The target was the cell wall hydrolase SleB domain-containing protein from Opitutus sp. ER46.

Target sequence: MSCLHAGAIPYIVPPETPQTFSPTRPSSIAAPSILVSIPKYELSDADRQTIAACLILEAASQGDFGMRAVMSVIRNRARELPELFVPTVMKGKQFSALNSVTSGRESLRRLVARAQRDRMWPVALRIVDEAAGPKWHDPTGGATHYTRTGERTTWTRSLARTTTIGRHAFYR

Starting nanobody, numbered sequentially along the chain: QVQLVESGGGLVQAGGSLRLSCAASGFTISSTYVYWYRQAPGKEREWVAAITSRRGRTEYADSVKGRFTISRDNAKNTVYLQMNSLKPEDTAVYYCYVYRGGDYWGQGTQVTVSA

The predicted pose of the binder on its target:
Amino acid sequence: MSCLHAGAIPYIVPPETPQTFSPTRPSSIAAPSILVSIPKYELSDADRQTIAACLILEAASQGDFGMRAVMSVIRNRARELPELFVPTVMKGKQFSALNSVTSGRESLRRLVARAQRDRMWPVALRIVDEAAGPKWHDPTGGATHYTRTGERTTWTRSLARTTTIGRHAFYR
Amino acid sequence: QVQLVESGGGLVQAGGSLRLSCAASGFTISSTYVYWYRQAPGKEREWVAAITSRRGRTEYADSVKGRFTISRDNAKNTVYLQMNSLKPEDTAVYYCYVYRGGDYWGQGTQVTVSA
Repeated sequence: MSCLHAGAIPYIVPPETPQTFSPTRPSSIAAPSILVSIPKYELSDADRQTIAACLILEAASQGDFGMRAVMSVIRNRARELPELFVPTVMKGKQFSALNSVTSGRESLRRLVARAQRDRMWPVALRIVDEAAGPKWHDPTGGATHYTRTGERTTWTRSLARTTTIGRHAFYR
Repeated sequence: QVQLVESGGGLVQAGGSLRLSCAASGFTISSTYVYWYRQAPGKEREWVAAITSRRGRTEYADSVKGRFTISRDNAKNTVYLQMNSLKPEDTAVYYCYVYRGGDYWGQGTQVTVSA
């Protein structure tokens, strides 16, 4: 199981260097400090909705902070690359909330429609947009896994517990 | 209108190779994420591989990593799944899939791997 680090590495840094870079950028080049322009990856509306739906169905009952914790796990598994957020949540058995879609029992459109009815939908969209942006605070200690508190799984014994947020225990 | 048509399935012996194609019409394949799924008889459909829009980054299920390769040919508006070192467990109907404000599945192509 690969472990992703906690929190985004800073991007704009002291007087001439860039901060956090995703591997999808051609960032091997430290351009002159005054002209570094790295194109940002922008999630489509469909992509934003897919990730927000995952947050809602996994953690809406745990509010903003709980959804941010789940978003951090998504980011860590996606190696902090926004273009990998959707494949990360659509990979089978990674997020139980999407199992109905990844197994073919439910369309993604229908799942998104269910999630959009939750009062926390605007909050989830904001969290997704922030996670795709240049700065993000990871409250999970770099977690790549989580489960409901009190549940045991085969992998909980092989990973280090990092924290508990809401009803979820986080591991790396 | 969005359409996906899979082809390239067939019967192959274990250890063999097959290349599946997913030809897209009604949209530009590089403008969306494209996924391969598969479904074996009596089992739930499972994710196999994905290729992202524009930059074409790839992701794979653990069960196929190192054996399967997803790729894209923008000139032919087609995504491929190269399947090597095939095992009987890879026997399934393979589907390509996109989400573009709605769910779009191809009709599927059968892959059968004999022992």

All complexes described here were modeled, so both the structures and the binding outcomes are predictions rather than measurements.

## Round 1: R57H

The first edit, R57H, replaced a CDR2 arginine that lay against the target's Leu81, Glu83 and Leu84 and formed a salt bridge with Glu83. The variant was predicted to bind worse and was dropped. It had no reliable pose, but a shorter, mostly neutral histidine probably gave up the charge pair without covering the leucines well.

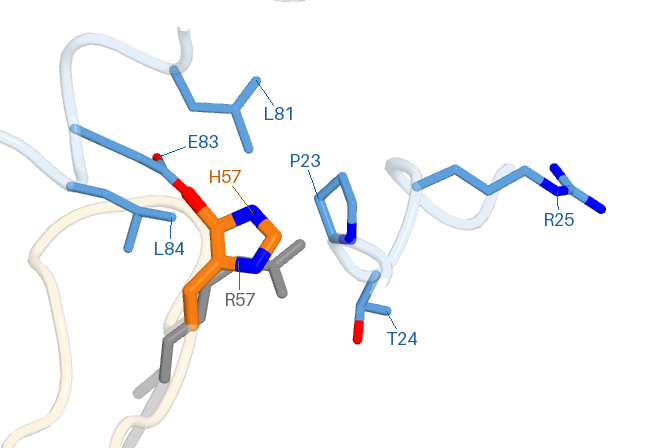
R57H, with the old side chain in gray, the new one in orange and target residues including Leu81, Glu83 and Leu84 in blue. These views use one predicted model apiece and draw its polar contacts as dashes; a bond that most other predictions lack is treated as absent in the text.

## Round 2: S53M

Ser53 in CDR2 hydrogen-bonded to the target's Tyr41. The predicted effect of S53M was strongly negative, and the parent stayed. No dependable complex emerged, though methionine lacks the hydroxyl and may have been too large for the space.

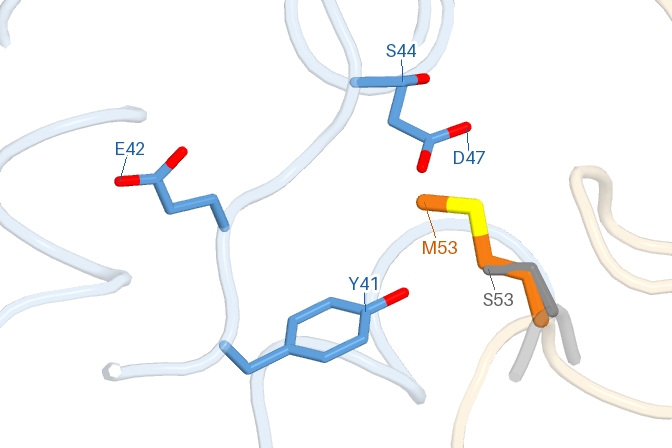
S53M beside target Tyr41, Glu42, Ser44 and Asp47.

## Round 3: T32N/Y99F

T32N/Y99F changed Thr32 in CDR1, which had no consistent target contact, and Tyr99 in CDR3, which rested on the target's Ala46, Leu108 and Arg109. The pair was predicted to be very harmful and was discarded. With two edits and no trustworthy pose, this round could not show which was responsible.

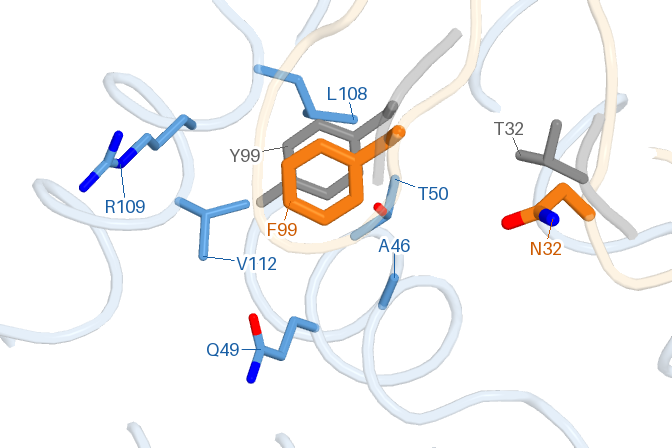
T32N/Y99F, with target residues including Ala46, Leu108 and Arg109.

## Round 4: Y99W

Y99W enlarged the binder's ring next to target Ala46, Leu108 and Arg109. This variant was predicted to bind far worse, so Tyr99 remained. Its placement was uncertain, but the indole may have been too bulky for the site.

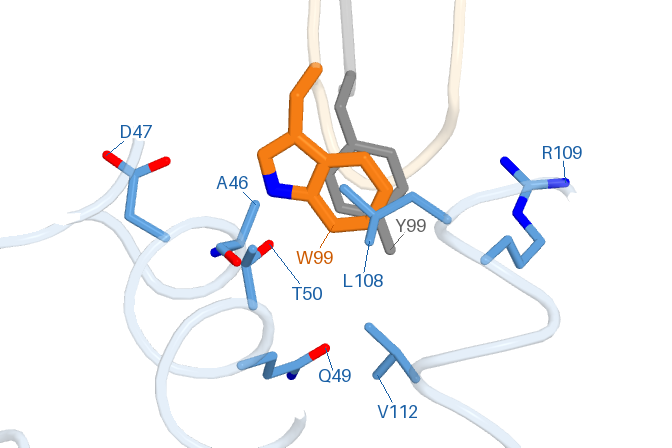
Y99W among target Ala46, Asp47, Thr50, Leu108 and Arg109.

## Round 5: D103S

Asp103 in CDR3 touched the target's Ser107 and Leu108 and hydrogen-bonded to the backbone of Leu108 and Arg109. D103S had a large negative predicted effect and was rejected. The new contacts could not be established. A carboxylate is well suited to accepting hydrogen bonds from backbone amides at the start of a helix, and a short, neutral serine probably could not substitute.

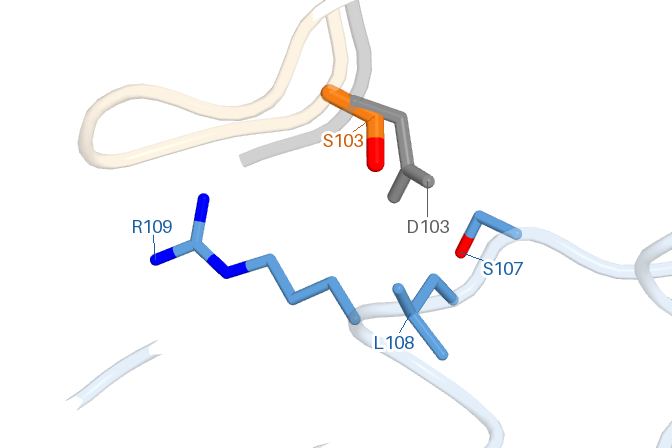
D103S laid onto the parent's pose, with target Ser107, Leu108 and Arg109.

## Round 6: S53I

S53I put a branched hydrocarbon in place of the CDR2 serine that bonded to target Tyr41. It was predicted to be very harmful, leaving the parent unchanged. As with methionine, there was no clear pose, and the two results suggested that large nonpolar side chains fit poorly here.

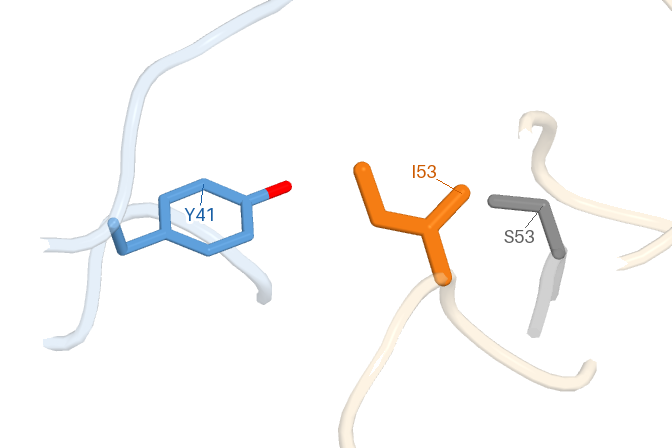
S53I next to target Tyr41.

## Round 7: Y99I

Y99I exchanged the CDR3 ring lying on target Ala46, Leu108 and Arg109 for a smaller aliphatic group. The edit was predicted to be harmless but offered no gain, and it was not kept.

Ile99 retained only the Leu108 contact, and the nanobody shifted. Its Tyr35 reached target Pro87, its Tyr37 bonded to the backbone of target Met90, and its Glu59 replaced Asp62 as the partner of target Lys91. Contacts with target Val86 and Ser103 were lost, so gains and losses may have cancelled.

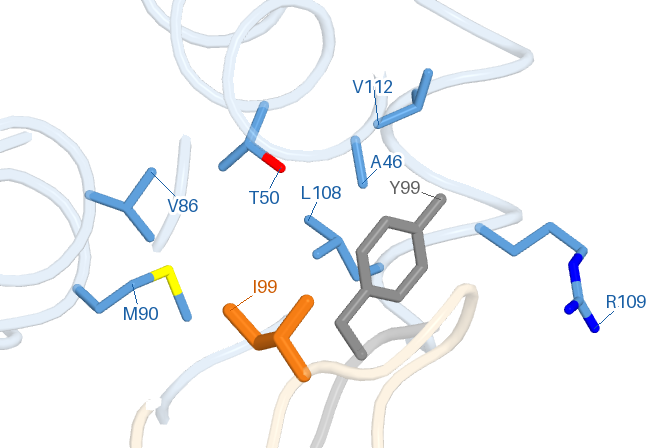
Y99I, with target residues including Ala46, Val86, Met90, Leu108 and Arg109.

## Round 8: R57Y/E59M

R57Y/E59M removed two charges from CDR2. Arg57 had paired with target Glu83 while lying across Leu81 and Leu84, and Glu59 had paired with target Arg79 and touched Leu84. The predicted effect was positive, and this design became the parent.

Tyr57 covered the same three target residues as the arginine, while Met59 settled against target Pro87 and Thr88. Both salt bridges disappeared, as did one between binder Asp62 and target Lys91. This largely nonpolar stretch apparently rewarded hydrophobic packing more than exposed charge pairs, although neither edit could be credited alone.

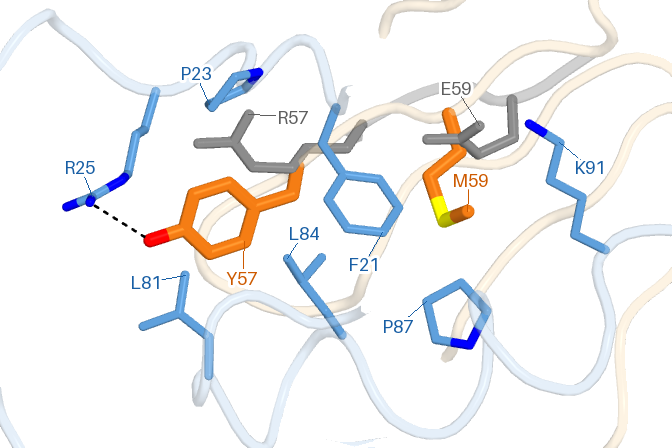
R57Y/E59M, with target residues including Leu81, Leu84, Pro87 and Lys91.

## Round 9: G102D

Gly102 in CDR3 only grazed the target's Arg109. With G102D, the nanobody was predicted to bind better, and the edit was carried forward.

Asp102 lay against Arg109 and formed a salt bridge with it, which was the likeliest source of the gain. Elsewhere, binder Arg54 gained a backbone hydrogen bond to target Glu83, and binder Ser53 lost its bond to target Tyr41.

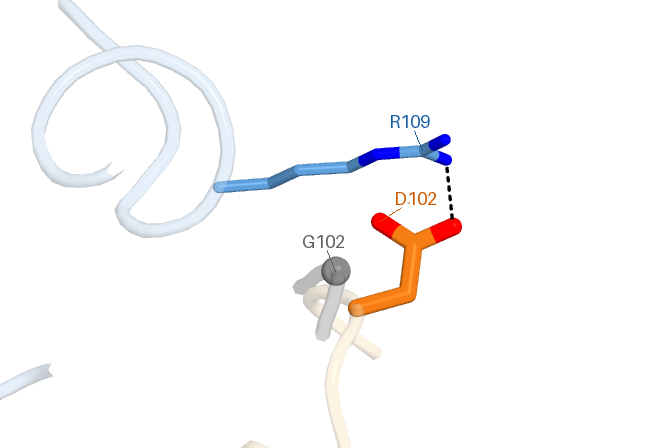
G102D beside target Arg109.

## Round 10: T52S

Thr52 in CDR2 both touched and hydrogen-bonded to target Glu83. Removing its methyl group through T52S was predicted to be harmful, so threonine stayed.

Ser52 kept both interactions, the pose moved, and binder Ser53 regained its bond to target Tyr41. These contacts did not explain the loss. Threonine's branching may have helped hold the loop in shape.

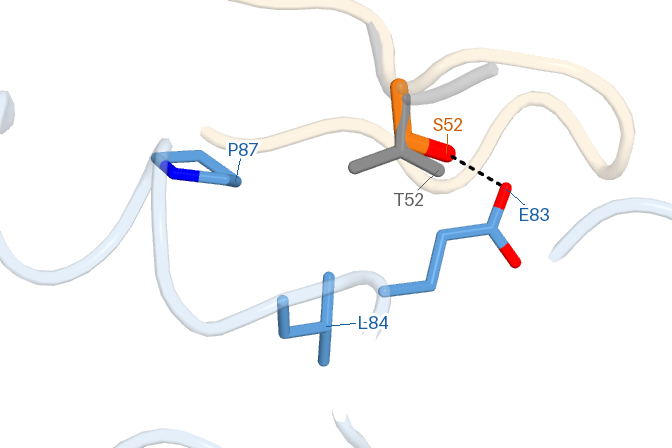
T52S with target Glu83, Leu84 and Pro87.

## Round 11: R55Y/Y99D

R55Y/Y99D altered two binder loops. Arg55 had leaned on target Glu83 and bonded to it through its own backbone, while Tyr99 contacted target Ala46, Leu108 and Arg109. The combination was predicted to bind far worse and was set aside.

No credible pose was found. Losing a positive charge near Glu83 and placing a carboxylate beside Leu108 were both plausible costs, but they could not be separated.

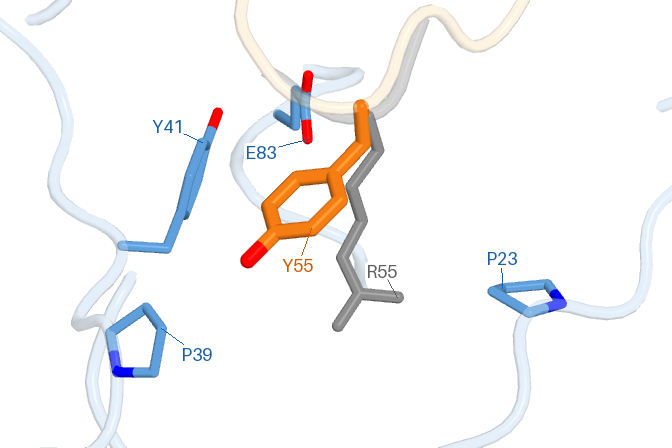
R55Y laid onto the parent's pose, with target Pro23, Pro39, Tyr41 and Glu83.

## Round 12: Y57D

In the parent, binder Tyr57 lay against target Phe21, Leu81, Glu83 and Leu84. The predicted effect of Y57D was strongly negative, and tyrosine was retained. Asp57 ended up near the negative charge of Glu83 in a shifted pose. Repulsion and the loss of hydrophobic cover probably both contributed.

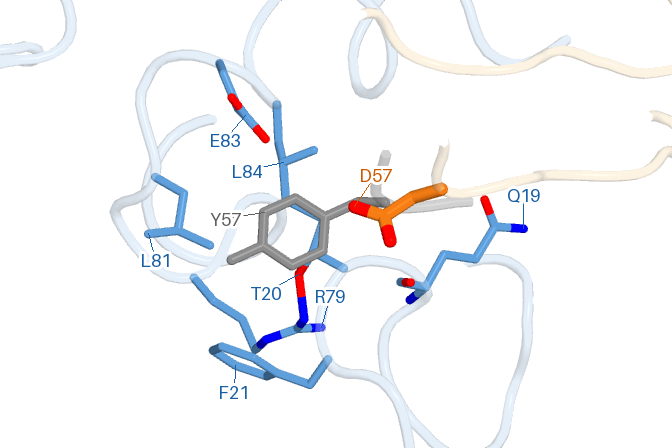
Y57D, with target residues including Phe21, Leu81, Glu83 and Leu84.

## Round 13: S53T

By this point binder Ser53 made only marginal contact with target Glu83. The predicted effect of S53T was neutral, and the parent kept its serine. Thr53 bonded to Glu83 through its own backbone. Set against methionine and isoleucine in the starting design, this suggested that the position tolerated small, polar residues.

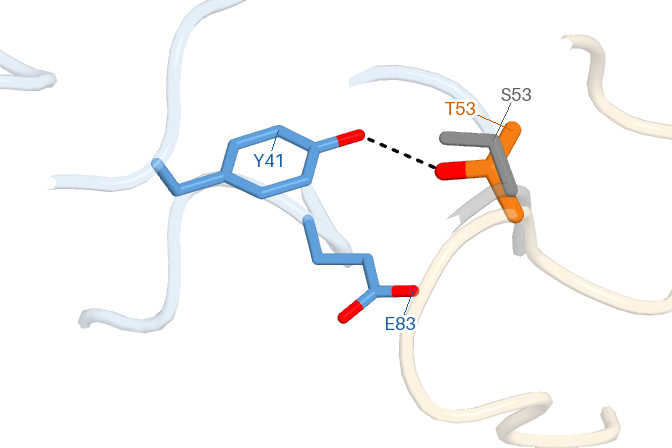
S53T with target Tyr41 and Glu83.

## Round 14: Y33D/R54K

Y33D/R54K edited CDR1 and CDR2. Tyr33 had touched target Asp47, Glu83, Val86 and Pro87 and bonded to the Glu83 backbone. Arg54 had touched target Pro39 and Tyr41 and bonded to Glu83 through its own backbone. Together the edits were predicted to be helpful, and both entered the parent.

Lys54 kept the Tyr41 contact and the backbone bond, whereas Asp33 lost the ring's contacts and sat near the like-charged Asp47. Those local changes did not account for the improvement. A salt bridge gained between binder Arg55 and target Glu83 may have contributed, but neither edit was tested separately.

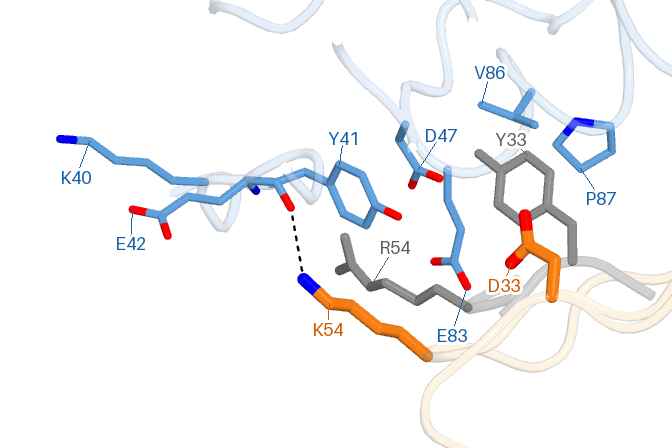
Y33D/R54K, with target residues including Tyr41, Asp47, Glu83 and Pro87.

## Round 15: Y99F

Y99F, this time alone, removed the hydroxyl from the CDR3 ring on target Ala46, Leu108 and Arg109. The variant was predicted to bind better and became the parent.

Phe99 kept Leu108 and Arg109 but lost Ala46, and binder Glu44 no longer touched target Ser103. No new contact explained the gain, though a mostly nonpolar site may have favored a ring with no hydroxyl to desolvate. The result cast suspicion on T32N in round 3, with the caveat that the parent had since changed.

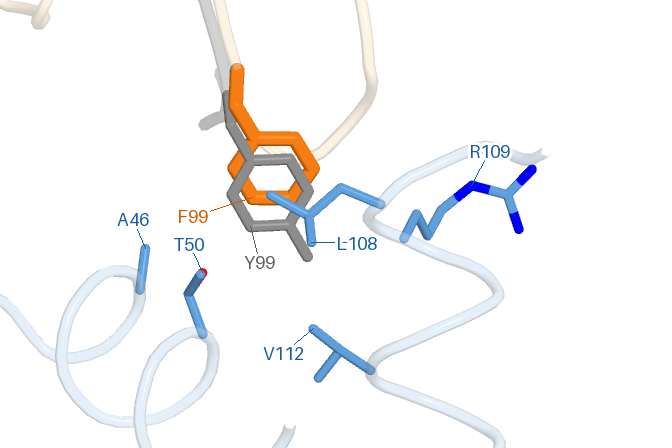
Y99F with target Ala46, Thr50, Leu108, Arg109 and Val112.

## Round 16: Y57F/F99M

Y57F/F99M changed two binder aromatics: Tyr57, on target Leu81, Glu83 and Leu84, and Phe99, on target Leu108 and Arg109. The predicted effect was negative, so neither edit was kept.

Phe57 had the same partners as the tyrosine. Met99 reached target Val86, Met90 and Leu108 but left Arg109, and binder Asp103 lost its bond to the Arg109 backbone. A looser hold on that arginine was a plausible cause, although the missing hydroxyl at position 57 could also have mattered.

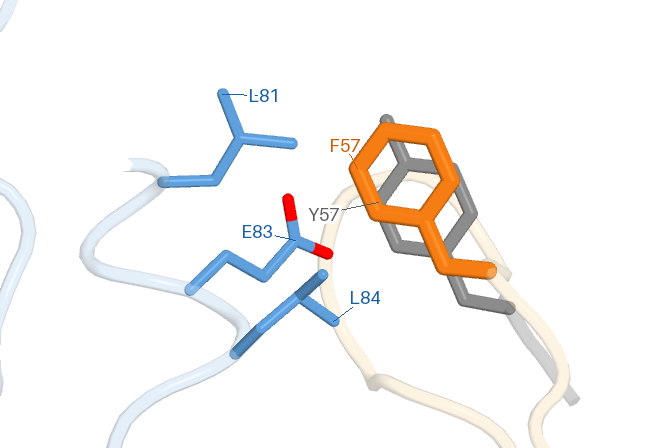
Y57F with target Leu81, Glu83 and Leu84.

## Round 17: F99K

F99K put a flexible, charged side chain where the binder's ring had met target Leu108 and Arg109. It was predicted to be very harmful, and the parent stood.

Lys99 still touched Leu108 and formed a salt bridge with target Asp47. However, the pose shifted, and target Glu83 lost its packing with binder Thr52 and its bonds to the backbone of binder Lys54 and Arg55. The new charge pair probably could not make up for the missing ring and the disruption in CDR2.

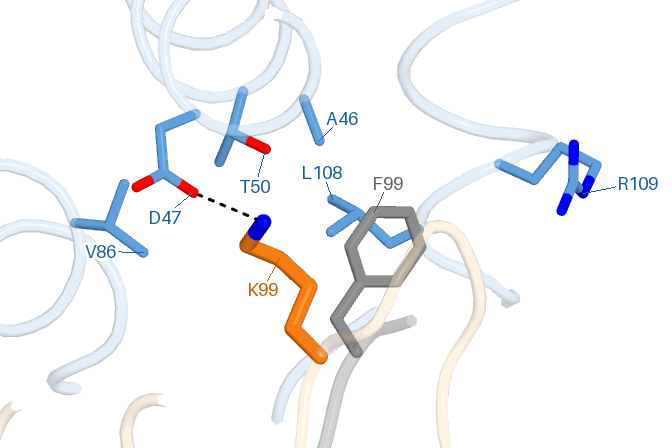
F99K, with target residues including Asp47, Val86, Leu108 and Arg109.

## The final design and what the predictions favored

The best design came from round 15. It carried Y33D/R54K/R57Y/E59M/Y99F/G102D and was predicted to bind far better than the start, with a confidently modeled interface.

Final sequence: QVQLVESGGGLVQAGGSLRLSCAASGFTISSTDVYWYRQAPGKEREWVAAITSKRGYTMYADSVKGRFTISRDNAKNTVYLQMNSLKPEDTAVYYCYVFRGDDYWGQGTQVTVSA

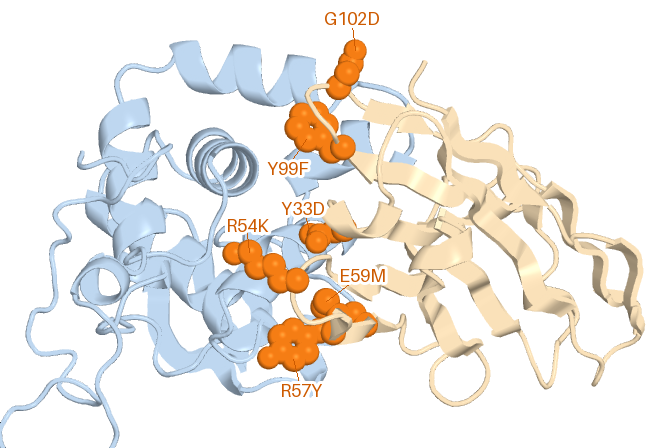
The final complex, with the target in pale blue, the binder in pale orange and the side chains that differ from the start as orange spheres.

The predictions favored a binder that surrounded the target's Glu83 with polar partners from CDR2: the Thr52 hydroxyl, the backbone of Lys54 and Arg55, and the Arg55 charge, which also reached target Glu42. Next to these, tyrosine at 57 and methionine at 59 were favored as a pair, covering target Leu81, Leu84 and Pro87.

In CDR3, the preferred arrangement was phenylalanine at 99 against target Leu108 and Arg109, aspartate at 102 pairing with that arginine, and aspartate at 103 bonding to the backbone of both. Several untested binder residues completed the modeled interface: Tyr35, Tyr37 and Tyr97 around target Met90, Trp47 on target Lys91, Arg45 on target Ser103, and Glu44 paired with target Arg105.

The predictions argued against large nonpolar residues at binder position 53, serine at 52 or 103, histidine or aspartate at 57, and tryptophan or lysine at 99. They favored an added salt bridge when the hold on target Glu83 survived, but not when it came with a shift that loosened that hold.